# Tuning a nanobody against a RelE/ParE family toxin

Our target is a RelE/ParE family toxin from a type II toxin-antitoxin system of Campylobacterales: MHKILYSNQAYTDLEEAISYISKESSRNAFEYLSRYENKIELLKLNPNMGNDCKNKNIKKSCKILVHESHIIVYKVIKSKKEIFIIRIFHASVNYKNKL

Our binder is a nanobody, which starts as: EVQLVESGGRLVRTGGSLRLSCAASGDVDNIKFVGWFRQAPGKEREVVAEINMQFGFAWHADFVKGRFTISRDNAKNTVYLQMNSLKPEDTAVYYCAAILKENLLNTYDHWGQGTQVTVSS

Folding the sequences together gives this model.
């Protein structure tokens, strides 16, 4: 089973998403994070489930997984059995320019 | 599996403070959420506070906001509930509970035995 690692920016991205949802509802933020972690557990079992970034005209070696209103950008490091979460963007953001 | 053991419950006066501990053992890396619950005699069990073990995000019930704080110490595999400004209404058995990563329904299905908190006038 692959291990999940986060870039510093992806950690901050998630904190910001949770903080934003919490302003409306603490319960909604809790439930969102619960569902996010469920998605990550599925990703650990199916590392290639995301769409290749090249299919989105992004030059980077990466994959994109949609989770609710957010986009998880990650890559698989097969030699270490690791999944590296690069960024987590809100779907309304022009994230391709930020990669 | 995962075992949870609460400690720290005791008799305390109104206005006092108390810290509860929930020590986790076994497959502790599999825990994604820990919650503190309480149940007074004749009442339904209610959530007091919850914390995400990986990121440390915490949520508190409205009736304890500003008075109780949930926190974690991952090095000790322990979750705390700091209880300040205690009231007689806080008298209850306090339980910690966990949601494991494989539980896709996000239900608390691992429970401690409970620790009694009694707040006197």
């Amino acid at each position: 089973m692959h291990k999940i690692l986060y870039s510093n920016q992806a950690y901050t991205d998630l904190e910001e998403a949770i903080s934003y949802i919490s302003k409306e509802s603490s319960r909604n933020a809790f439930e969102y994070l619960s569902r996010y972690e469920n998605k990550i557990e599925l990703l650990k079992l199916n590392p290639n489930m995301g769409n290749d970034c090249k299919n989105k005209n992004i030059k980077k070696s990466c994959k994109i997984l949609v989770h609710e209103s957010h986009i998880i950008v990650y890559k698989v490091i097969k030699s270490k059995k690791e999944i590296f979460i690069i960024r987590i963007f809100h779907a309304s953001v022009n994230y391709k320019n930020k990669l | 599996e995962v075992q949870l053991v609460e400690s720290g419950g005791r008799l305390v006066r109104t206005g006092g403070s108390l810290r509860l501990s929930c020590a986790a053992s076994g497959d502790v890396d599999n825990i994604k959420f820990v919650g503190w619950f309480r149940q007074a005699p004749g009442k339904e069990r209610e959530v007091v506070a919850e914390i995400n073990m990986q990121f440390g995000f915490a949520w508190h019930a409205d009736f304890v906001k500003g008075r109780f704080t949930i926190s974690r110490d991952n090095a000790k595999n322990t979750v705390y509930l700091q209880m300040n400004s205690l009231k007689p209404e806080d008298t209850a058995v306090y339980y910690c509970a966990a949601i494991l990563k494989e539980n896709l329904l996000n239900t608390y299905d691992h429970w401690g035995q409970g620790t009694q908190v009694t707040v006197s006038s």

The site is largely helical. Target residues Y11, L14, I18, F30 and L33, with Y6 from a strand, form a hydrophobic surface, while R27, S34, E37, N38 and E41 offer polar and charged groups. The binder's CDR2 covers much of the hydrophobic part, CDR1 sits around target S34, and CDR3 reaches toward target N38 and E41. Numbering is sequential along each chain and follows no antibody scheme.

Every complex we discuss is modelled, so each binding outcome is a prediction rather than a measurement. In each round we compare a substitution in the binder with the best design so far, which we call the reference.

## 1. F33→Q

We begin with F33→Q in CDR1, a predicted improvement on the reference. The phenylalanine lies against target F30, L33 and S34. Glutamine keeps the F30 contact and hydrogen-bonds to S34, which suggests that a polar tip suits this border between hydrophobic and polar surface. Binder F57 also resettles, leaving target E15 and L33 for A29 and F30. We carry Q33 forward.

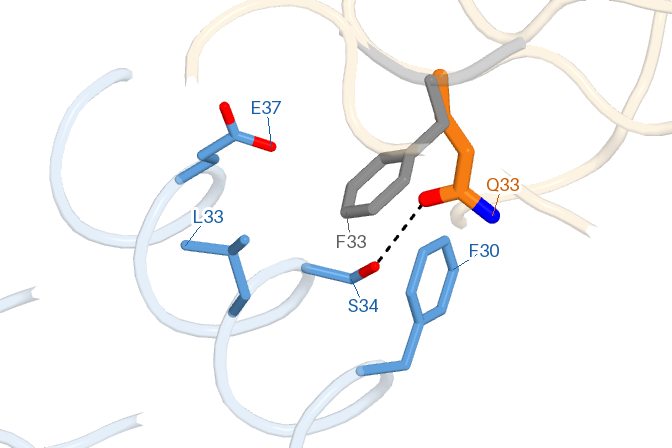
F33→Q beside target F30, L33, S34 and E37, with the old side chain gray, the new one orange and target residues blue. Throughout, dashed lines are the polar contacts of just the one model drawn; only those that persist from model to model count as bonds in the text.

## 2. F57→T

With F57→T in CDR2, predicted engagement of the target wanes. The ring spans target I18, S22, A29 and F30, whereas threonine meets only L33. A small, branched side chain probably cannot cover so broad a patch. We keep F57.

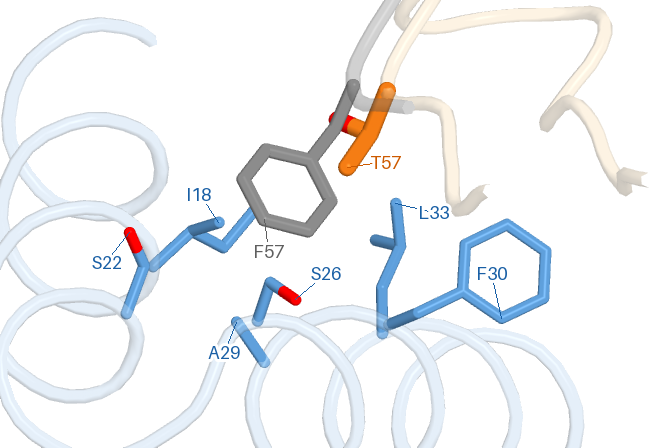
F57→T with target I18, S22, A29, F30 and L33.

## 3. L104→H

Here we examine L104→H in CDR3, and modelled binding is diminished. The backbone hydrogen bond to target N38 survives, but histidine gives up leucine's packing against target N38 and L42 while still touching E41. A rigid, polar ring seems a poor match for that target leucine. Binder L104 stays.

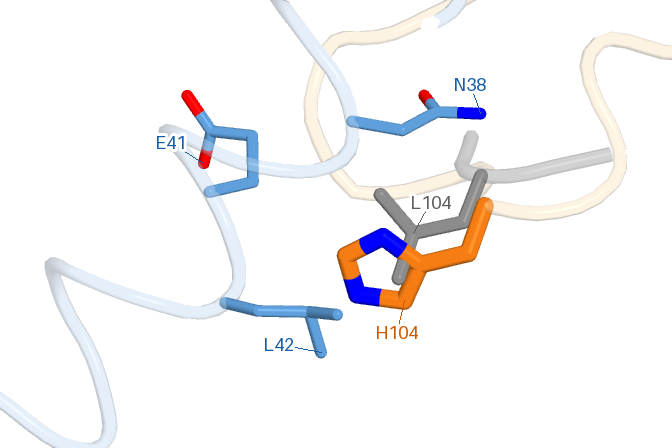
L104→H with target N38, E41 and L42.

## 4. F55→W

Set F55→W against the reference, and predicted binding is stronger. In the reference, this CDR2 phenylalanine touches target Y11, L14 and L33. Tryptophan holds those and extends to Y6 and E15, so its larger ring plausibly fills the surface better. Over in CDR3, binder N106 gains a hydrogen bond to target S34. W55 joins Q33 in the reference.

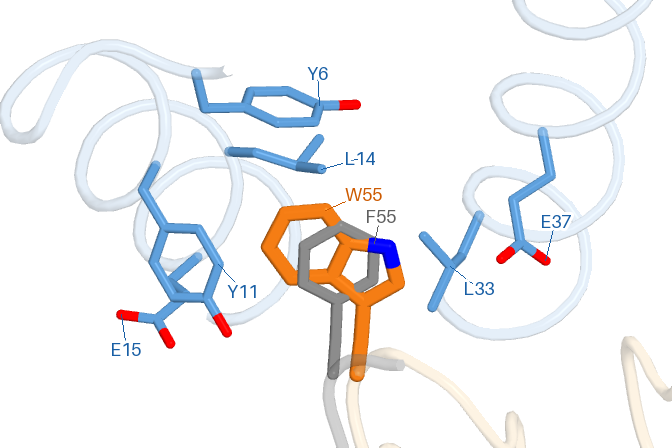
F55→W among target Y6, Y11, L14, E15 and L33.

## 5. N52→R

Next comes N52→R in CDR2, a large predicted regression from the reference. Asparagine rests against target L33 and hydrogen-bonds to E37. Arginine looks attractive on paper, keeping L33 while making a salt bridge to E37 and a hydrogen bond to S34. But the binder shifts on the target: binder K32 loses its bond to target N38, and binder F57 leaves target S22. Although binder W55 finds new contacts, making room for arginine apparently costs more than it returns. We keep N52.

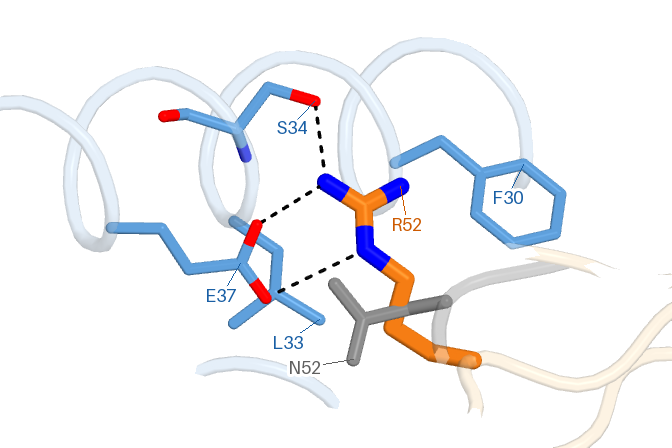
N52→R with target F30, L33, S34 and E37.

## 6. L104→M

With L104→M, computed engagement persists essentially unchanged. Methionine preserves the backbone bond to target N38 and the packing against N38 and L42, and also reaches E41. A flexible hydrophobic chain seems able to stand in for leucine, but without a clear gain the reference keeps L104.

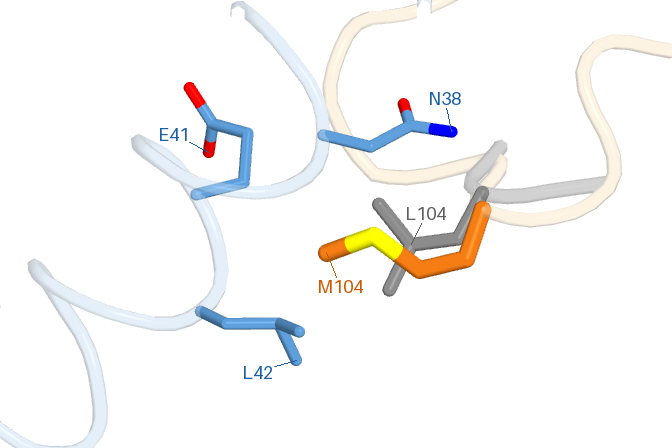
L104→M with target N38, E41 and L42.

## 7. F57→H

Now consider F57→H, which diminishes predicted binding. Histidine still meets target I18, A29 and F30, but loses S22. Taken with the threonine result, this suggests that the patch favors a side chain both large and hydrophobic. F57 remains.

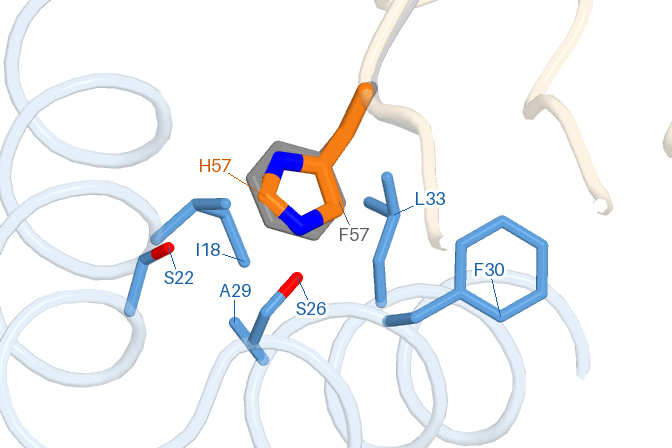
F57→H with target I18, S22, A29 and F30.

## 8. K32→R

K32→R versus the reference comes out about equivalent in the prediction. At this CDR1 position, both side chains touch target E37 and hydrogen-bond to N38. Arginine adds contact with target S34, while binder N106 loses its bond to that serine, so the changes may cancel. We stay with K32.

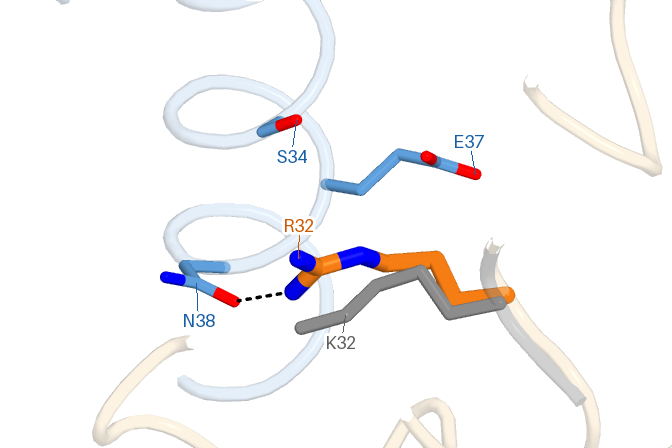
K32→R with target S34, E37 and N38.

## 9. N106→H

For N106→H in CDR3, the prediction is a steep step back from the reference. Asparagine hydrogen-bonds to target S34 and N38, while histidine engages S34 alone. Binder W55 also loses touch with target E15. The compact amide probably has the geometry to bridge neighboring turns of the target helix, which the ring does not reproduce. We keep N106.

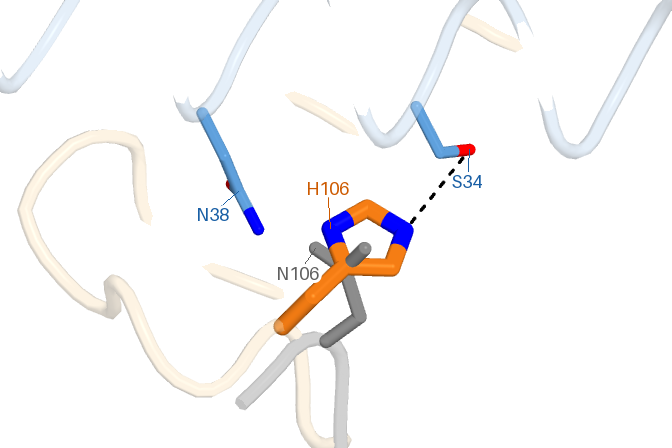
N106→H with target S34 and N38.

## 10. L104→V

Modelled engagement by the L104→V variant falls sharply. The backbone bond to target N38 remains, but the packing against N38 and L42 disappears, and binder F57 slips off target S22. Valine is hydrophobic, yet apparently too short. Notice the pattern: leucine and methionine reach target L42, while histidine and valine miss it and fare worse. L104 stays.

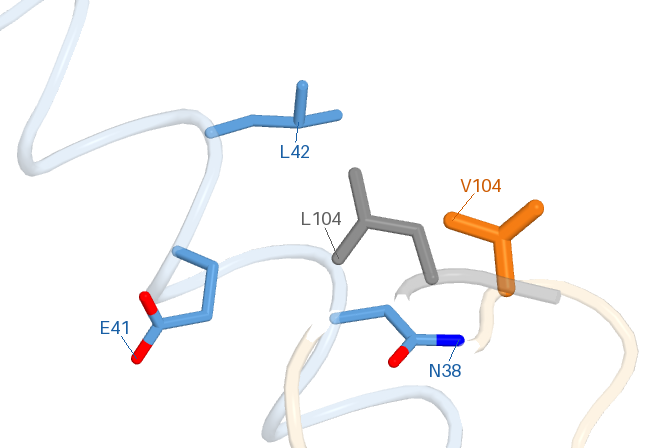
L104→V with target N38, E41 and L42.

## 11. E50→D

Here we look at E50→D in CDR2, and expected binding is reduced. Both acids form a salt bridge with target R27 and touch F30, so the local contacts do not explain the result. Binder W55 does lose target E15, perhaps reflecting a small adjustment to the shorter side chain. We retain E50.

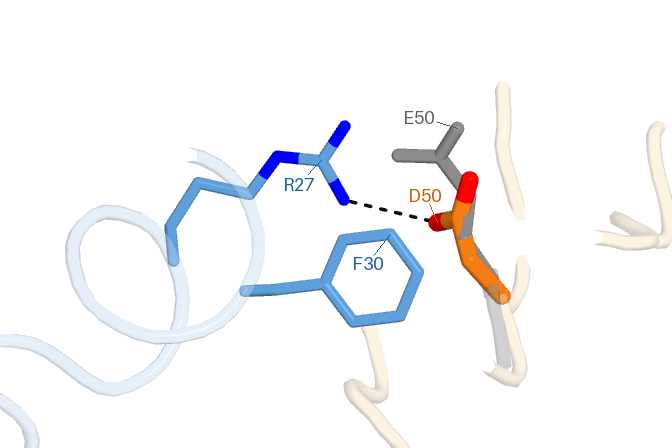
E50→D with target R27 and F30.

## 12. N52→Y

Compared with the reference, N52→Y is predicted to bind far more weakly. Tyrosine lies against target F30, L33 and S34, hydrogen-bonding to the backbone of F30 and S34 and to the serine's side chain. The asparagine's bond to target E37 is lost, although binder W55 picks one up as it leaves target E15. As with arginine, added contacts accompany a poorer outcome, which suggests that this position has little room for bulk. N52 stays.

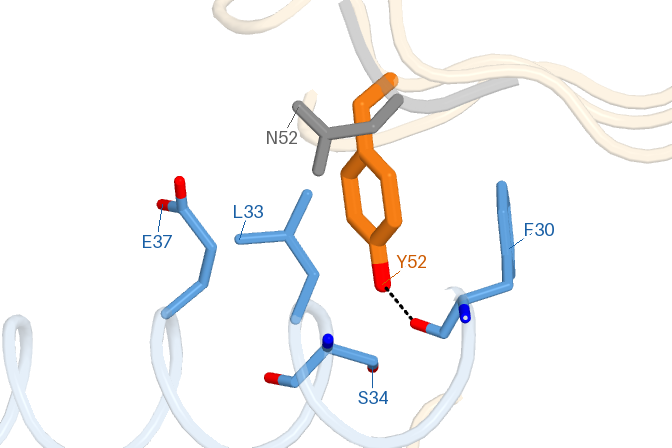
N52→Y with target F30, L33, S34 and E37.

## 13. A58→V

We turn to A58→V in CDR2, a computed regression from the reference. Both residues only graze target F30, so the contacts offer no explanation. The branched side chain might disturb its aromatic neighbors, binder F57 and W59, but that is conjecture. We keep A58.

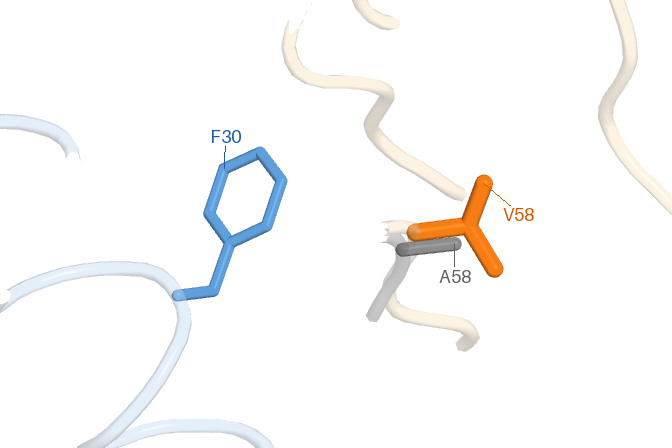
A58→V with target F30.

## 14. W55→M

With W55→M, predicted engagement weakens. Methionine keeps target L14, E15 and L33 but loses Y6 and Y11. A slender chain probably cannot replace a broad ring against those tyrosines. W55 remains.

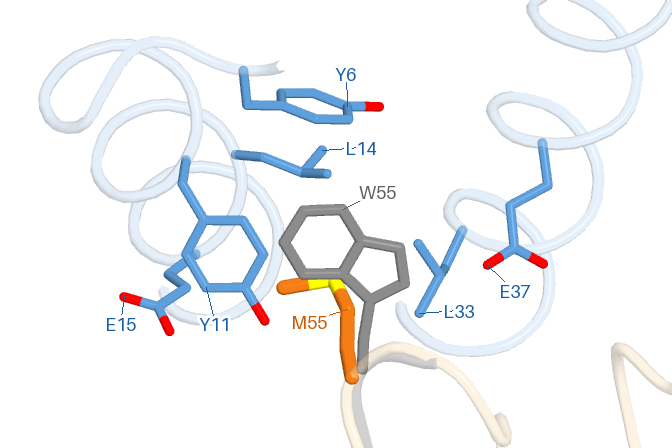
W55→M among target Y6, Y11, L14, E15 and L33.

## 15. N103→D

Now we examine N103→D in CDR3, and modelled binding is greatly diminished. Neither residue does more than brush target N38, so direct contacts cannot account for the drop. One possibility is that the new negative charge is unwelcome near a helix carrying target E37 and E41; another is that it unsettles the loop. We keep N103.

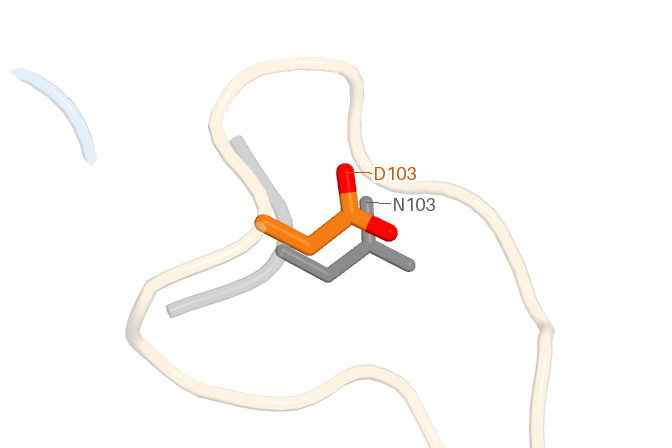
N103→D, with no target residue close enough to be drawn.

## 16. Q54→K

Put Q54→K beside the reference, and predicted binding is stronger. Old and new side chains alike sit on the rim of the interface in CDR2, scarcely meeting target Y6 and E37. Elsewhere, binder K32 gains a hydrogen bond to target S34. Longer-range attraction between the new lysine and target E37 may help, though no salt bridge appears. We carry K54 forward.

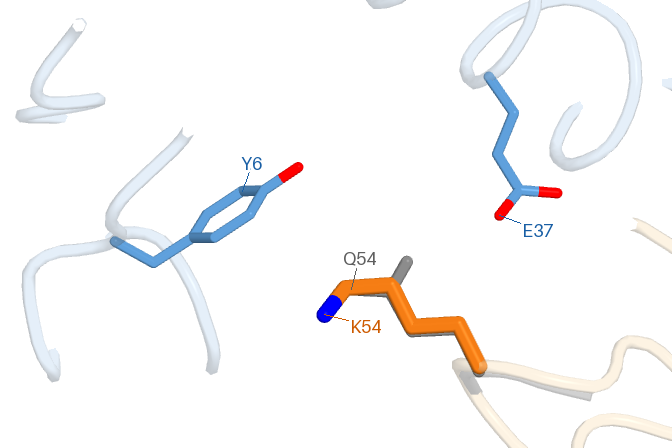
Q54→K with target Y6 and E37.

## 17. W55→F

W55→F, which restores the starting residue, is a predicted step back from the reference. Phenylalanine keeps target Y11, L14 and L33 and adds E37, but loses Y6, and binder K32 loses its bond to target S34. This agrees with round 4 and again suggests that tryptophan's breadth matters. We keep W55.

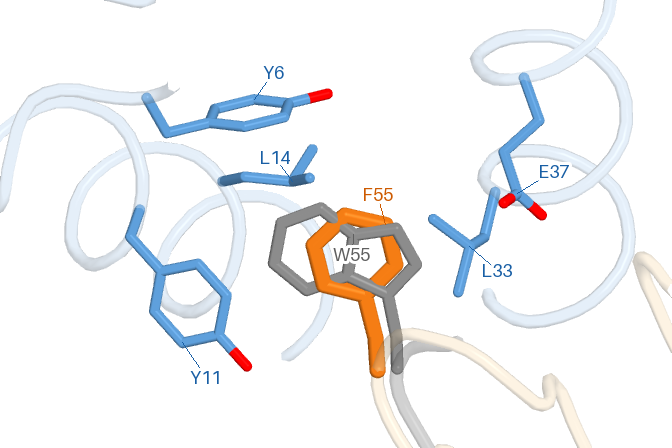
W55→F among target Y6, Y11, L14, L33 and E37.

## What this target asks of a binder

The best design combines F33→Q, Q54→K and F55→W. It is predicted to bind far better than the start, and its interface is modelled with confidence.

Its sequence is: EVQLVESGGRLVRTGGSLRLSCAASGDVDNIKQVGWFRQAPGKEREVVAEINMKWGFAWHADFVKGRFTISRDNAKNTVYLQMNSLKPEDTAVYYCAAILKENLLNTYDHWGQGTQVTVSS

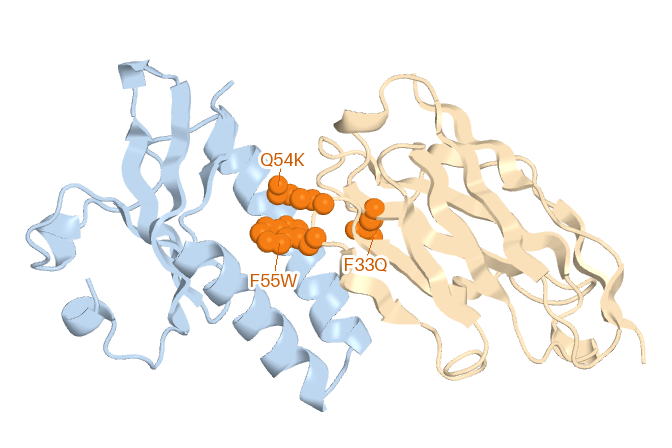
The whole final complex, with the target pale blue, the binder pale orange and the side chains that differ from the start as orange spheres.

So what do we take away? Over the hydrophobic surface, the predictions favor large aromatic side chains in CDR2. Binder W55 covers target Y6, Y11, L14 and L33, and binder F57 covers target I18, S22, A29 and F30. Binder W59, never varied here, lies along target S26, R27 and F30.

Along the polar stretch, they favor well-fitted amides: binder Q33 bonds to target S34, binder N52 to target E37, and binder N106 to target S34 and N38. Lysine and arginine serve about equally at binder position 32, while position 104 does best with a hydrophobic chain long enough to reach target L42. Lysine is preferred to glutamine at binder position 54, and glutamate to aspartate at 50, although the salt bridge to target R27 is absent from the final model.

In the binder, the predictions argue against shrinking 55 or 57, enlarging 52 or 58, placing histidine at 104 or 106, shortening 104 to valine, and putting aspartate at 103. Above all, they favor side chains that fit the existing interface, even over bulkier ones that offer extra hydrogen bonds or a salt bridge.